# Reading a nanobody interface on an HPr-family protein, one substitution at a time

Two sequences first, because everything that follows refers back to them.

The target, an HPr family phosphocarrier protein from an Oscillospiraceae bacterium: MTIRFASVNDIKEFVSIATVQPFSIRVDDGEHCVNATSFMEMCTLDFRKPLAVDAGSAENEAQLALAAQNYIAS

The binder we start from, a 115-residue nanobody: QVQLQESGGGLVQAGGSLRLSCAVSGIIVKLYMMYWYRQAPGKQRELVAIIIGDGEIFYADSAKGRFTISRDNTKNTVYLQMDNLKPEDTAVYYCNAKNLDAHYWGQGTQVTVSS

In silico complex, binder last:
């Protein structure tokens, strides 16, 4: 799935959501792929771009999409 | 025009200290996430420290306990205090300003730590 943020508080909330998931989540801006549970790593991304989320499986992605619904792009 | 201008780099002996400055014009630093990165020869650029709009601060493991990022909103300037410097801290240090819409980079300042 693809995500976008509108504020720094959105980034913080997404990191909190990712941290409580029972699976690994990575976020990729096309140049850097970072750990979604690290706010510092998330801050290195290019937020002007759509951000690709890798949750390891389609089942994990569906679970994450429900929790992170407000950040899904398009 | 947005400009980020780093200064305060130079040659210092191991165990010494330097204070880097990033003077910013064209944007208000407290409205941006402000970063220090560094890049040693032949290595990838690495994140050192972040200060965000509300004043929260984050450090890379390599910087914790030795480096201090700070911000002076009246001078529109960000600082990196570097203490107990080691030869492995030798790099070009870059200031970076980022928000959700725009990214700006400085030209970099060289820090060289001799043994």
């Amino acid at each position: 799935m693809t995500i976008r943020f509108a504020s720094v508080n959105d980034i913080k909330e997404f990191v909190s959501i990712a941290t409580v998931q029972p699976f690994s989540i990575r976020v990729d801006d096309g140049e850097h792929c970072v750990n979604a549970t690290s706010f510092m790593e998330m801050c290195t991304l290019d937020f002007r771009k759509p951000l690709a989320v890798d949750a390891g499986s389609a089942e994990n992605e569906a679970q994450l999409a429900l929790a992170a619904q407000n950040y899904i792009a398009s | 025009q947005v400009q980020l201008q780093e200064s305060g780099g130079g040659l210092v002996q191991a165990g010494g200290s330097l204070r880097l400055s990033c003077a910013v014009s064209g944007i208000i630093v407290k409205l941006y996430m402000m970063y220090w990165y560094r890049q040693a020869p032949g290595k990838q650029r690495e994140l050192v420290a972040i200060i965000i709009g509300d004043g929260e601060i984050f450090y890379a493991d390599s910087a914790k306990g030795r480096f201090t990022i700070s911000r002076d909103n009246t001078k529109n300037t960000v600082y990196l205090q570097m203490d107990n410097l080691k030869p492995e801290d030798t790099a070009v240090y870059y200031c970076n300003a980022k928000n959700l819409d725009a990214h700006y980079w400085g030209q970099g300042t060289q820090v060289t730590v001799s043994s």

Residues are numbered sequentially along each chain as shown, so the binder numbers don't follow an antibody numbering scheme.

Now the site. HPr proteins are best known as phosphate carriers in bacterial sugar uptake. The surface that concerns us is built from helix residues V8, I11, K12, F39, M40, C43 and T44, and from loop residues F5, A6, S7, L45, D46, F47 and R48. Much of it is greasy, with charge at K12, D46 and R48.

The starting nanobody meets it with all three CDR loops. In CDR2, F58 lies against F39 and M40, I52 against F39, and I50 against M40 and C43, while D54 and E56 both pair with the positive charge of K12. In CDR3, L100 sits among F5, A6, S7 and F47, K98 hydrogen-bonds to the target's backbone, and H103 contacts D46 and R48. CDR1 adds M33 and Y35, and framework residue L47 touches M40.

One caution: the complexes are computer predictions, and each design is judged from its predicted interface, so nothing here has been measured at the bench.

Each round changes the current lead, and a substitution is carried forward only if the lead changes hands.

## 1. Y35->S

Position 35 is in CDR1. In the starting design, Y35 hydrogen-bonds through its side chain to the backbone of the target's C43 and also packs against that residue. The substitution puts a much smaller side chain there.

After Y35->S, the binder is predicted to hold on to the target more tightly than the starting design does. S35 becomes part of the current lead.

In the new model, S35 has no lasting contact with the target. Both of the tyrosine's interactions are gone, so the contacts don't explain the gain. A hydrogen bond seen in a model is not automatically worth keeping.

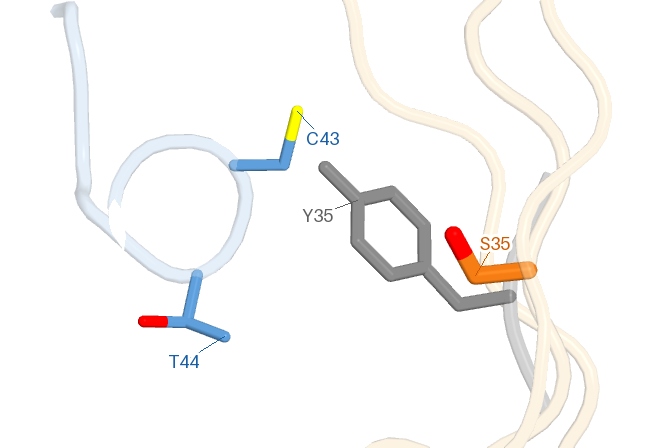
Close-up of Y35->S with target residues C43 and T44; the old side chain is gray, the new one orange and the target's residues blue. In every panel, a dashed line is a polar contact in that particular model; a bond that most other predictions lack is treated as absent in the text.

## 2. D101->E

D101 is in CDR3, at the edge of the interface, where it only grazes the target's R48. Glutamate keeps the negative charge and adds a little length.

Predicted effect: D101->E in the binder leaves binding to the target about as it was. The lead stays put, with D101.

E101 still only grazes R48. Elsewhere, the binder's Y37 picks up a contact with T44, with no clear benefit. The likely reason for the flat result is that the charge is unchanged and the contact is as slight as before.

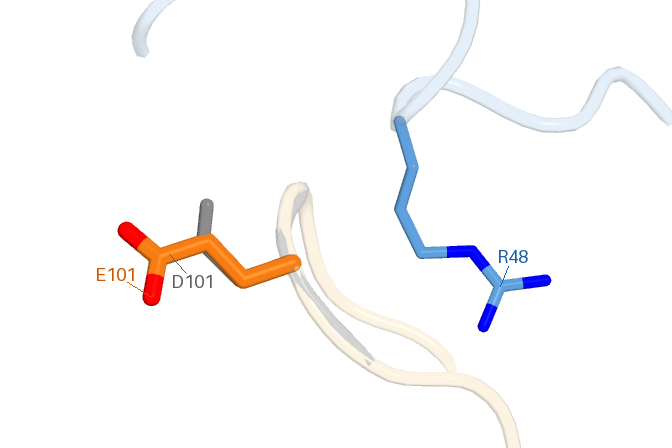
Close-up of D101->E with target residue R48.

## 3. F58->S

F58, in CDR2, lays an aromatic ring against two greasy target residues, F39 and M40. Serine is small and polar.

Our model estimates that F58->S diminishes binding, and the current lead keeps F58.

S58 still reaches M40 but loses F39. The salt bridge between the binder's D54 and the target's K12 disappears from the model too. The simplest inference is that a small polar group can't replace the greasy surface a phenylalanine offers to F39 and M40.

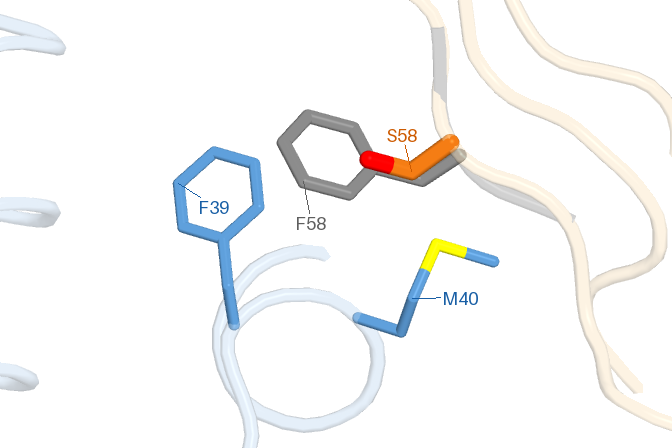
Close-up of F58->S with target residues F39 and M40.

## 4. Y59->N/L100->Y

Two substitutions arrive together. Y59, in CDR2, just brushes the target's M40. L100, in CDR3, is far more engaged, packing on F5, A6, S7 and F47.

After Y59->N/L100->Y, the binder is expected to hold on to the target more loosely than the current lead does. Neither change is kept.

N59 brushes M40 much as the tyrosine did. Y100 keeps only A6 of its four partners. M33 loses V8 and F47, the D54 salt bridge to K12 goes, and I52 gains V8. Most of the local loss is at position 100, perhaps because tyrosine is bulkier and more polar than leucine, but the pair was judged together and the blame can't be divided.

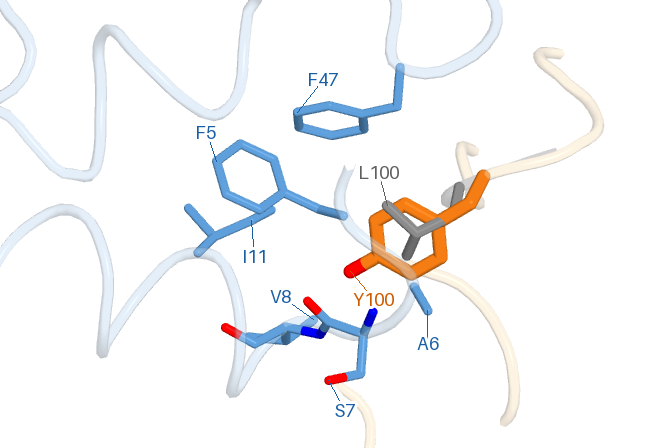
Close-up of L100->Y with target residues F5, A6, S7, V8, I11 and F47.

## 5. M33->W

M33 is in CDR1 and packs on the target's V8 and F47. Tryptophan is also hydrophobic, but much larger.

Predicted effect: M33->W in the binder weakens binding to the target. M33 stays in the lead.

W33 holds V8 and F47 and adds I11, so at its own position it gains. The costs appear around it: K98 loses its packing on F47, L100 loses F5, and D54 loses its salt bridge with K12. A plausible reading is that the larger side chain disturbs its neighbors. Contacts at one residue are not the whole account.

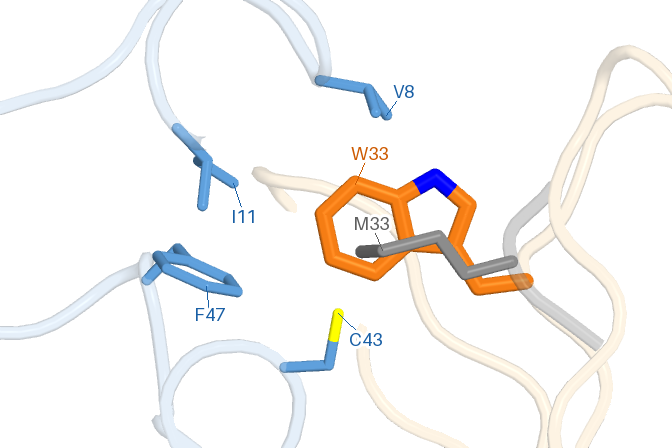
Close-up of M33->W with target residues V8, I11, C43 and F47.

## 6. K98->W

K98, in CDR3, does two jobs. Its side chain hydrogen-bonds to the target's backbone at C43, T44 and L45, and it also packs on F47. Tryptophan offers a large aromatic surface in place of a flexible, charged chain.

Our model estimates that K98->W greatly diminishes binding. The lead retains K98.

W98 keeps the packing on F47, but the backbone hydrogen bonds are gone. M33 also loses F47, and H103 loses both D46 and R48. Losing that polar network probably matters most here, since the greasy half of lysine's role survives.

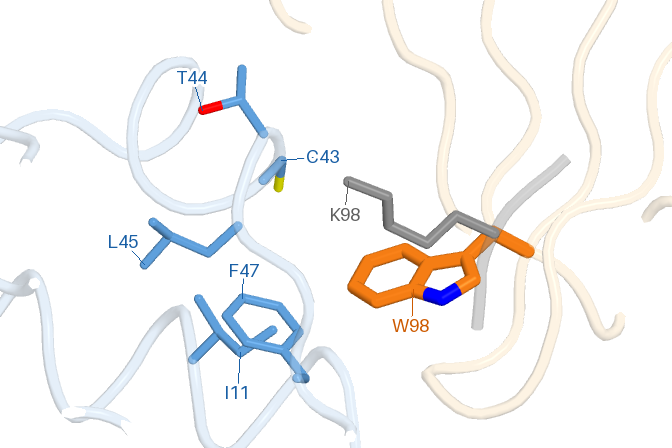
Close-up of K98->W with target residues I11, C43, T44, L45 and F47.

## 7. L100->M

We return to position 100, where L100 sits among F5, A6, S7 and F47. Methionine is still hydrophobic, but longer and more flexible.

After L100->M, the binder is predicted to hold on to the target more tightly than the current lead does. M100 joins S35 in the new lead.

M100 keeps all four of leucine's partners and adds I11. The extra reach, with no loss of greasy character, is a reasonable explanation.

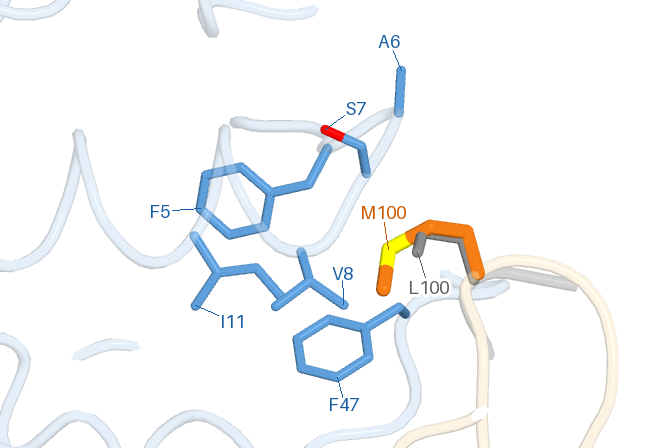
Close-up of L100->M with target residues F5, A6, S7, V8, I11 and F47.

## 8. F58->D

Back to CDR2 and F58, which packs on F39 and M40. This time the replacement carries a negative charge.

Predicted effect: F58->D in the binder weakens binding to the target. F58 stays.

D58 keeps a contact with M40 and loses F39, the same local pattern as serine in round 3. Aspartate is small and charged, and neither trait suits a neighborhood of phenylalanine and methionine.

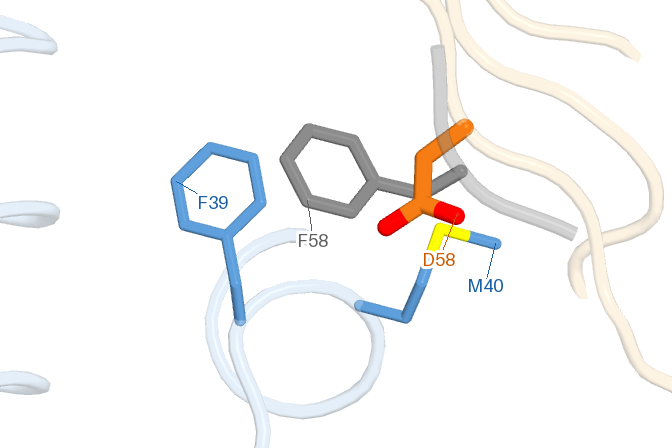
Close-up of F58->D with target residues F39 and M40.

## 9. I52->Y/M100->Q

Another pair. I52, in CDR2, packs on F39. M100, in CDR3, packs on F5, A6, S7, I11 and F47. The first substitution brings in a larger aromatic, the second a polar chain of similar length.

Our model estimates that I52->Y/M100->Q greatly diminishes binding. The lead keeps I52 and M100.

Y52 holds F39 and adds K12, while Q100 is left with A6 alone. M33 also loses V8. Glutamine's polarity is a likely liability among those greasy partners, though the double change leaves the share due to I52->Y unknown.

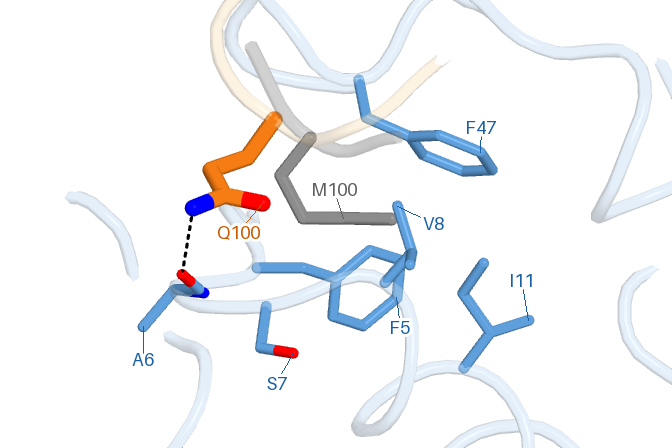
Close-up of M100->Q with target residues F5, A6, S7, V8, I11 and F47.

## 10. N99->L

N99 lies between two busy CDR3 residues, K98 and M100, yet has only a marginal contact with F47. Leucine swaps its polar side chain for a greasy one.

After N99->L, the binder is expected to hold on to the target more loosely than the current lead does. N99 remains.

L99 has the same marginal contact with F47, and no other contact change stands out. The contacts don't explain this drop.

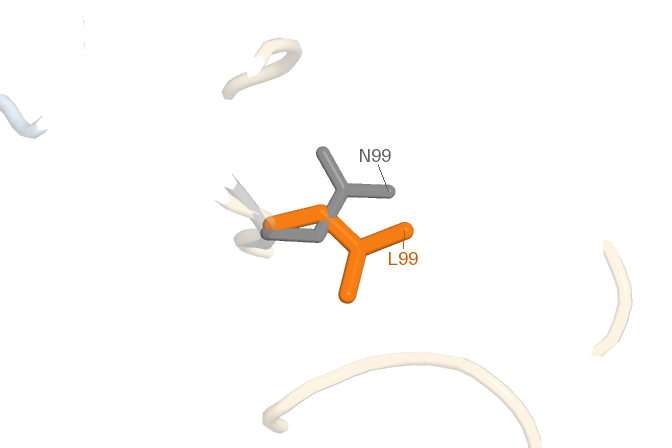
Close-up of N99->L, with no target residue near enough to be drawn.

## 11. S35->L/I52->L

This pair joins CDR1 and CDR2. S35, carried since round 1, has no lasting contact with the target. I52 packs on F39. Both positions receive leucine.

Predicted effect: S35->L/I52->L in the binder strengthens binding to the target. Both leucines enter the lead, alongside M100.

L35 makes only a glancing contact with C43. L52 keeps F39 and adds V8. Meanwhile M33 gives up V8 and F47, and in the new lead it packs on C43 instead. Leucine's greasy side chain suits V8 and F39, but the two changes were never separated, so the gain belongs to the pair.

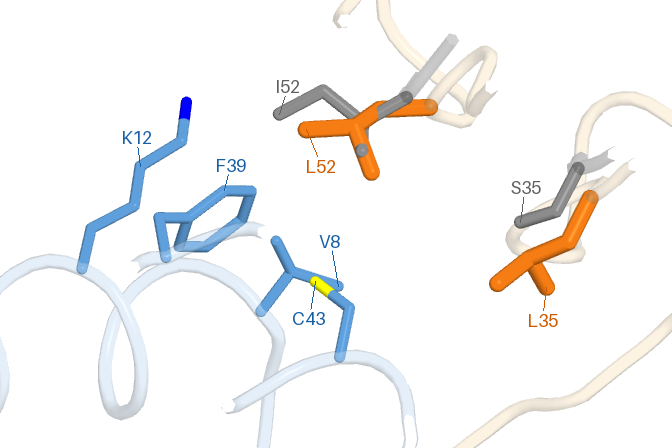
Close-up of I52->L and S35->L with target residues V8, K12, F39 and C43.

## 12. D54->W/M100->L

D54, in CDR2, forms a salt bridge with K12. M100 packs on F5, A6, S7, I11 and F47. Here D54 becomes a large aromatic, and position 100 returns to its original leucine.

Our model estimates that D54->W/M100->L greatly diminishes binding. Both residues stay as they were in the lead.

W54 packs on V8 but gives up the salt bridge. L100 keeps four partners and loses I11, the very contact methionine had added. Round 7 suggests that the return to leucine carries some cost, but how much is due to the tryptophan can't be read from this pair.

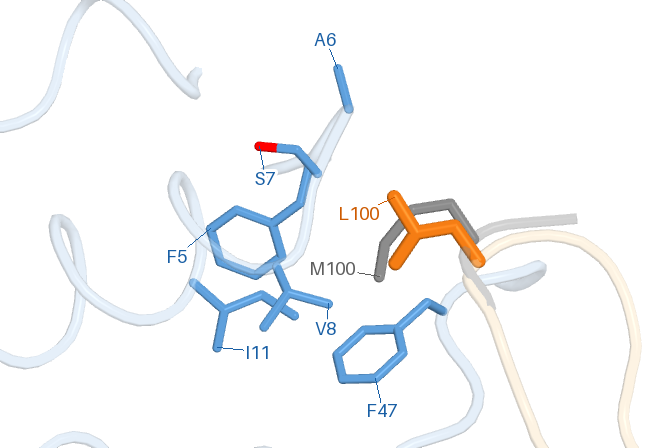
Close-up of M100->L with target residues F5, A6, S7, V8, I11 and F47.

## 13. Y59->D

Y59 appears again, this time alone. It sits at the rim of CDR2's contact area, lightly touching M40. Aspartate is smaller and negatively charged.

After Y59->D, the binder is predicted to hold on to the target about as tightly as the current lead does. Y59 stays in place.

D59 touches M40 just as lightly. With so little contact at stake, the side chain's identity probably counts for little here.

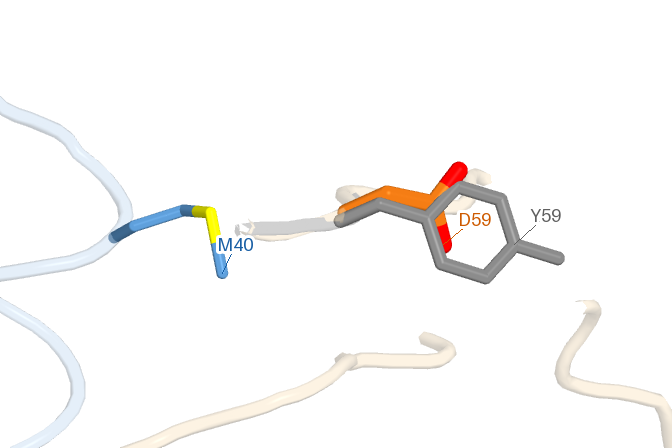
Close-up of Y59->D with target residue M40.

## 14. D101->S

D101 also returns, still grazing R48. Serine removes the negative charge.

Predicted effect: D101->S in the binder leaves binding to the target about as it was. The lead keeps D101.

S101 grazes R48 as well. Opposite charges facing each other look useful on paper, but this contact is probably too slight for the charge to matter much.

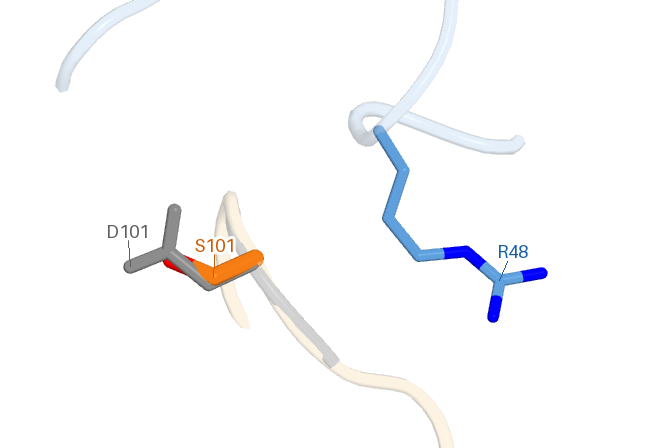
Close-up of D101->S with target residue R48.

## 15. D54->N

D54 makes its salt bridge with K12, next to a second one from E56. Asparagine is close in size but has no charge, which makes this a clean test of the charge at position 54.

Our model estimates that D54->N leaves binding about unchanged. D54 remains.

N54 retains only a faint contact with K12. E56 still supplies a negative charge nearby, which may be why the loss is tolerated.

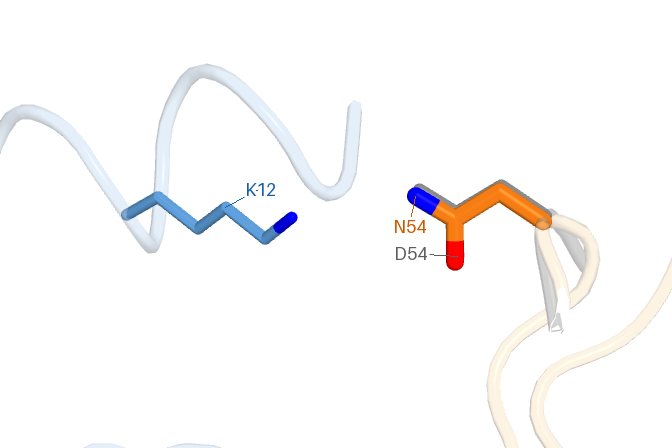
Close-up of D54->N with target residue K12.

## 16. D101->T

Position 101 once more, with D101 grazing R48. Threonine is uncharged and slightly larger than serine.

After D101->T, the binder is expected to hold on to the target about as tightly as the current lead does. D101 stays.

T101 makes the same slight contact with R48. Acidic or neutral, this spot seems indifferent, in keeping with its place at the edge.

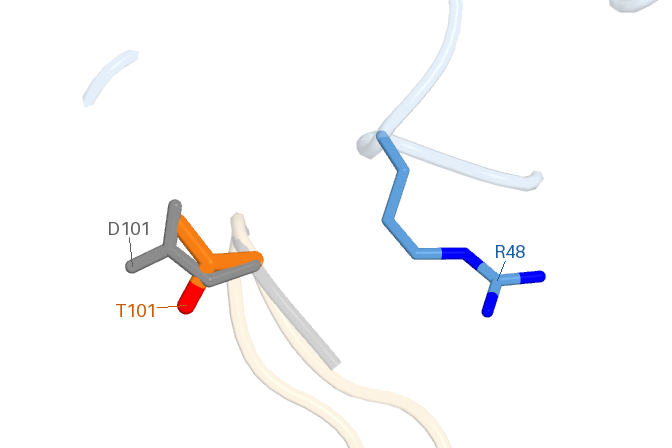
Close-up of D101->T with target residue R48.

## 17. M33->W/E56->K

M33 now packs on C43, following the shift in round 11. E56, in CDR2, forms a salt bridge with K12. One substitution enlarges the CDR1 side chain, and the other reverses a charge.

Predicted effect: M33->W/E56->K in the binder greatly weakens binding to the target. Neither is adopted.

W33 gathers V8, I11, C43 and F47, a richer set than methionine's. K56, however, places a positive charge near the positive K12, and L52 loses V8. Like charges repel, so K56 is a likely contributor, but tryptophan also did poorly alone in round 5, and the pair can't be split.

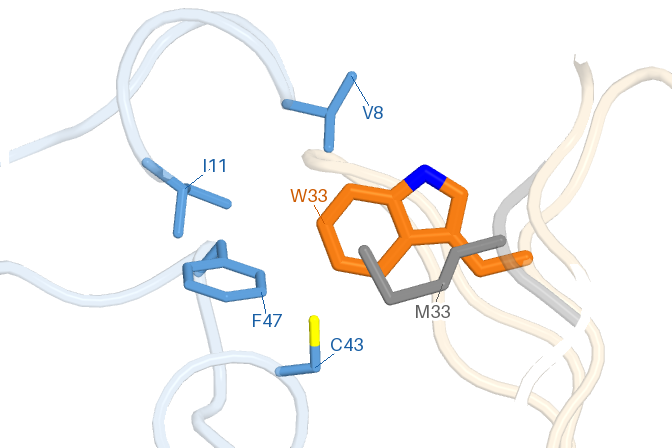
Close-up of M33->W with target residues V8, I11, C43 and F47.

## The final design

The lead after round 11 is the best design overall. It carries Y35->L, I52->L and L100->M, and it is predicted to bind far better than the starting nanobody, with a confidently modelled interface.

The final binder: QVQLQESGGGLVQAGGSLRLSCAVSGIIVKLYMMLWYRQAPGKQRELVAIILGDGEIFYADSAKGRFTISRDNTKNTVYLQMDNLKPEDTAVYYCNAKNMDAHYWGQGTQVTVSS

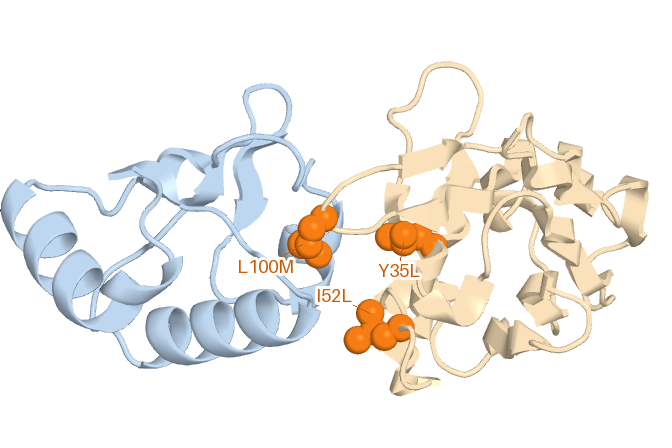
The whole final complex, with the target pale blue, the binder pale orange and the side chains that differ from the start shown as orange spheres.

## What this target wants from a binder

The predictions favor greasy side chains of the right shape over the helix and loop surface. Position 100 is the clearest case: methionine beats leucine among F5, A6, S7, I11 and F47, while tyrosine and glutamine both appear in losing pairs. Position 58 favors phenylalanine against F39 and M40, and both small polar or charged replacements do worse. Leucine at 52 suits V8 and F39, though its benefit was only seen together with leucine at 35. That position gives a lesson of its own, since losing tyrosine's hydrogen bond there came with a predicted gain.

Position 98 favors lysine, which can reach the backbone at C43, T44 and L45 while packing on F47. Tryptophan keeps only the packing and fares far worse.

Near K12, negative charge makes sense, but it need not be doubled: asparagine at 54 costs nothing clear while E56 remains. Avoid positive charge at 56, with the reservation that lysine was tried only alongside another change.

Avoid, too, judging a substitution by its own contacts. Tryptophan at 33 gains partners both times and loses both times, once alone and once in a pair. Leucine at 99 is predicted to hurt without any visible reason. At the rim, position 101 accepts glutamate, serine or threonine, and 59 accepts aspartate, with little predicted effect, so the better places to look for gains are the buried, greasy contacts.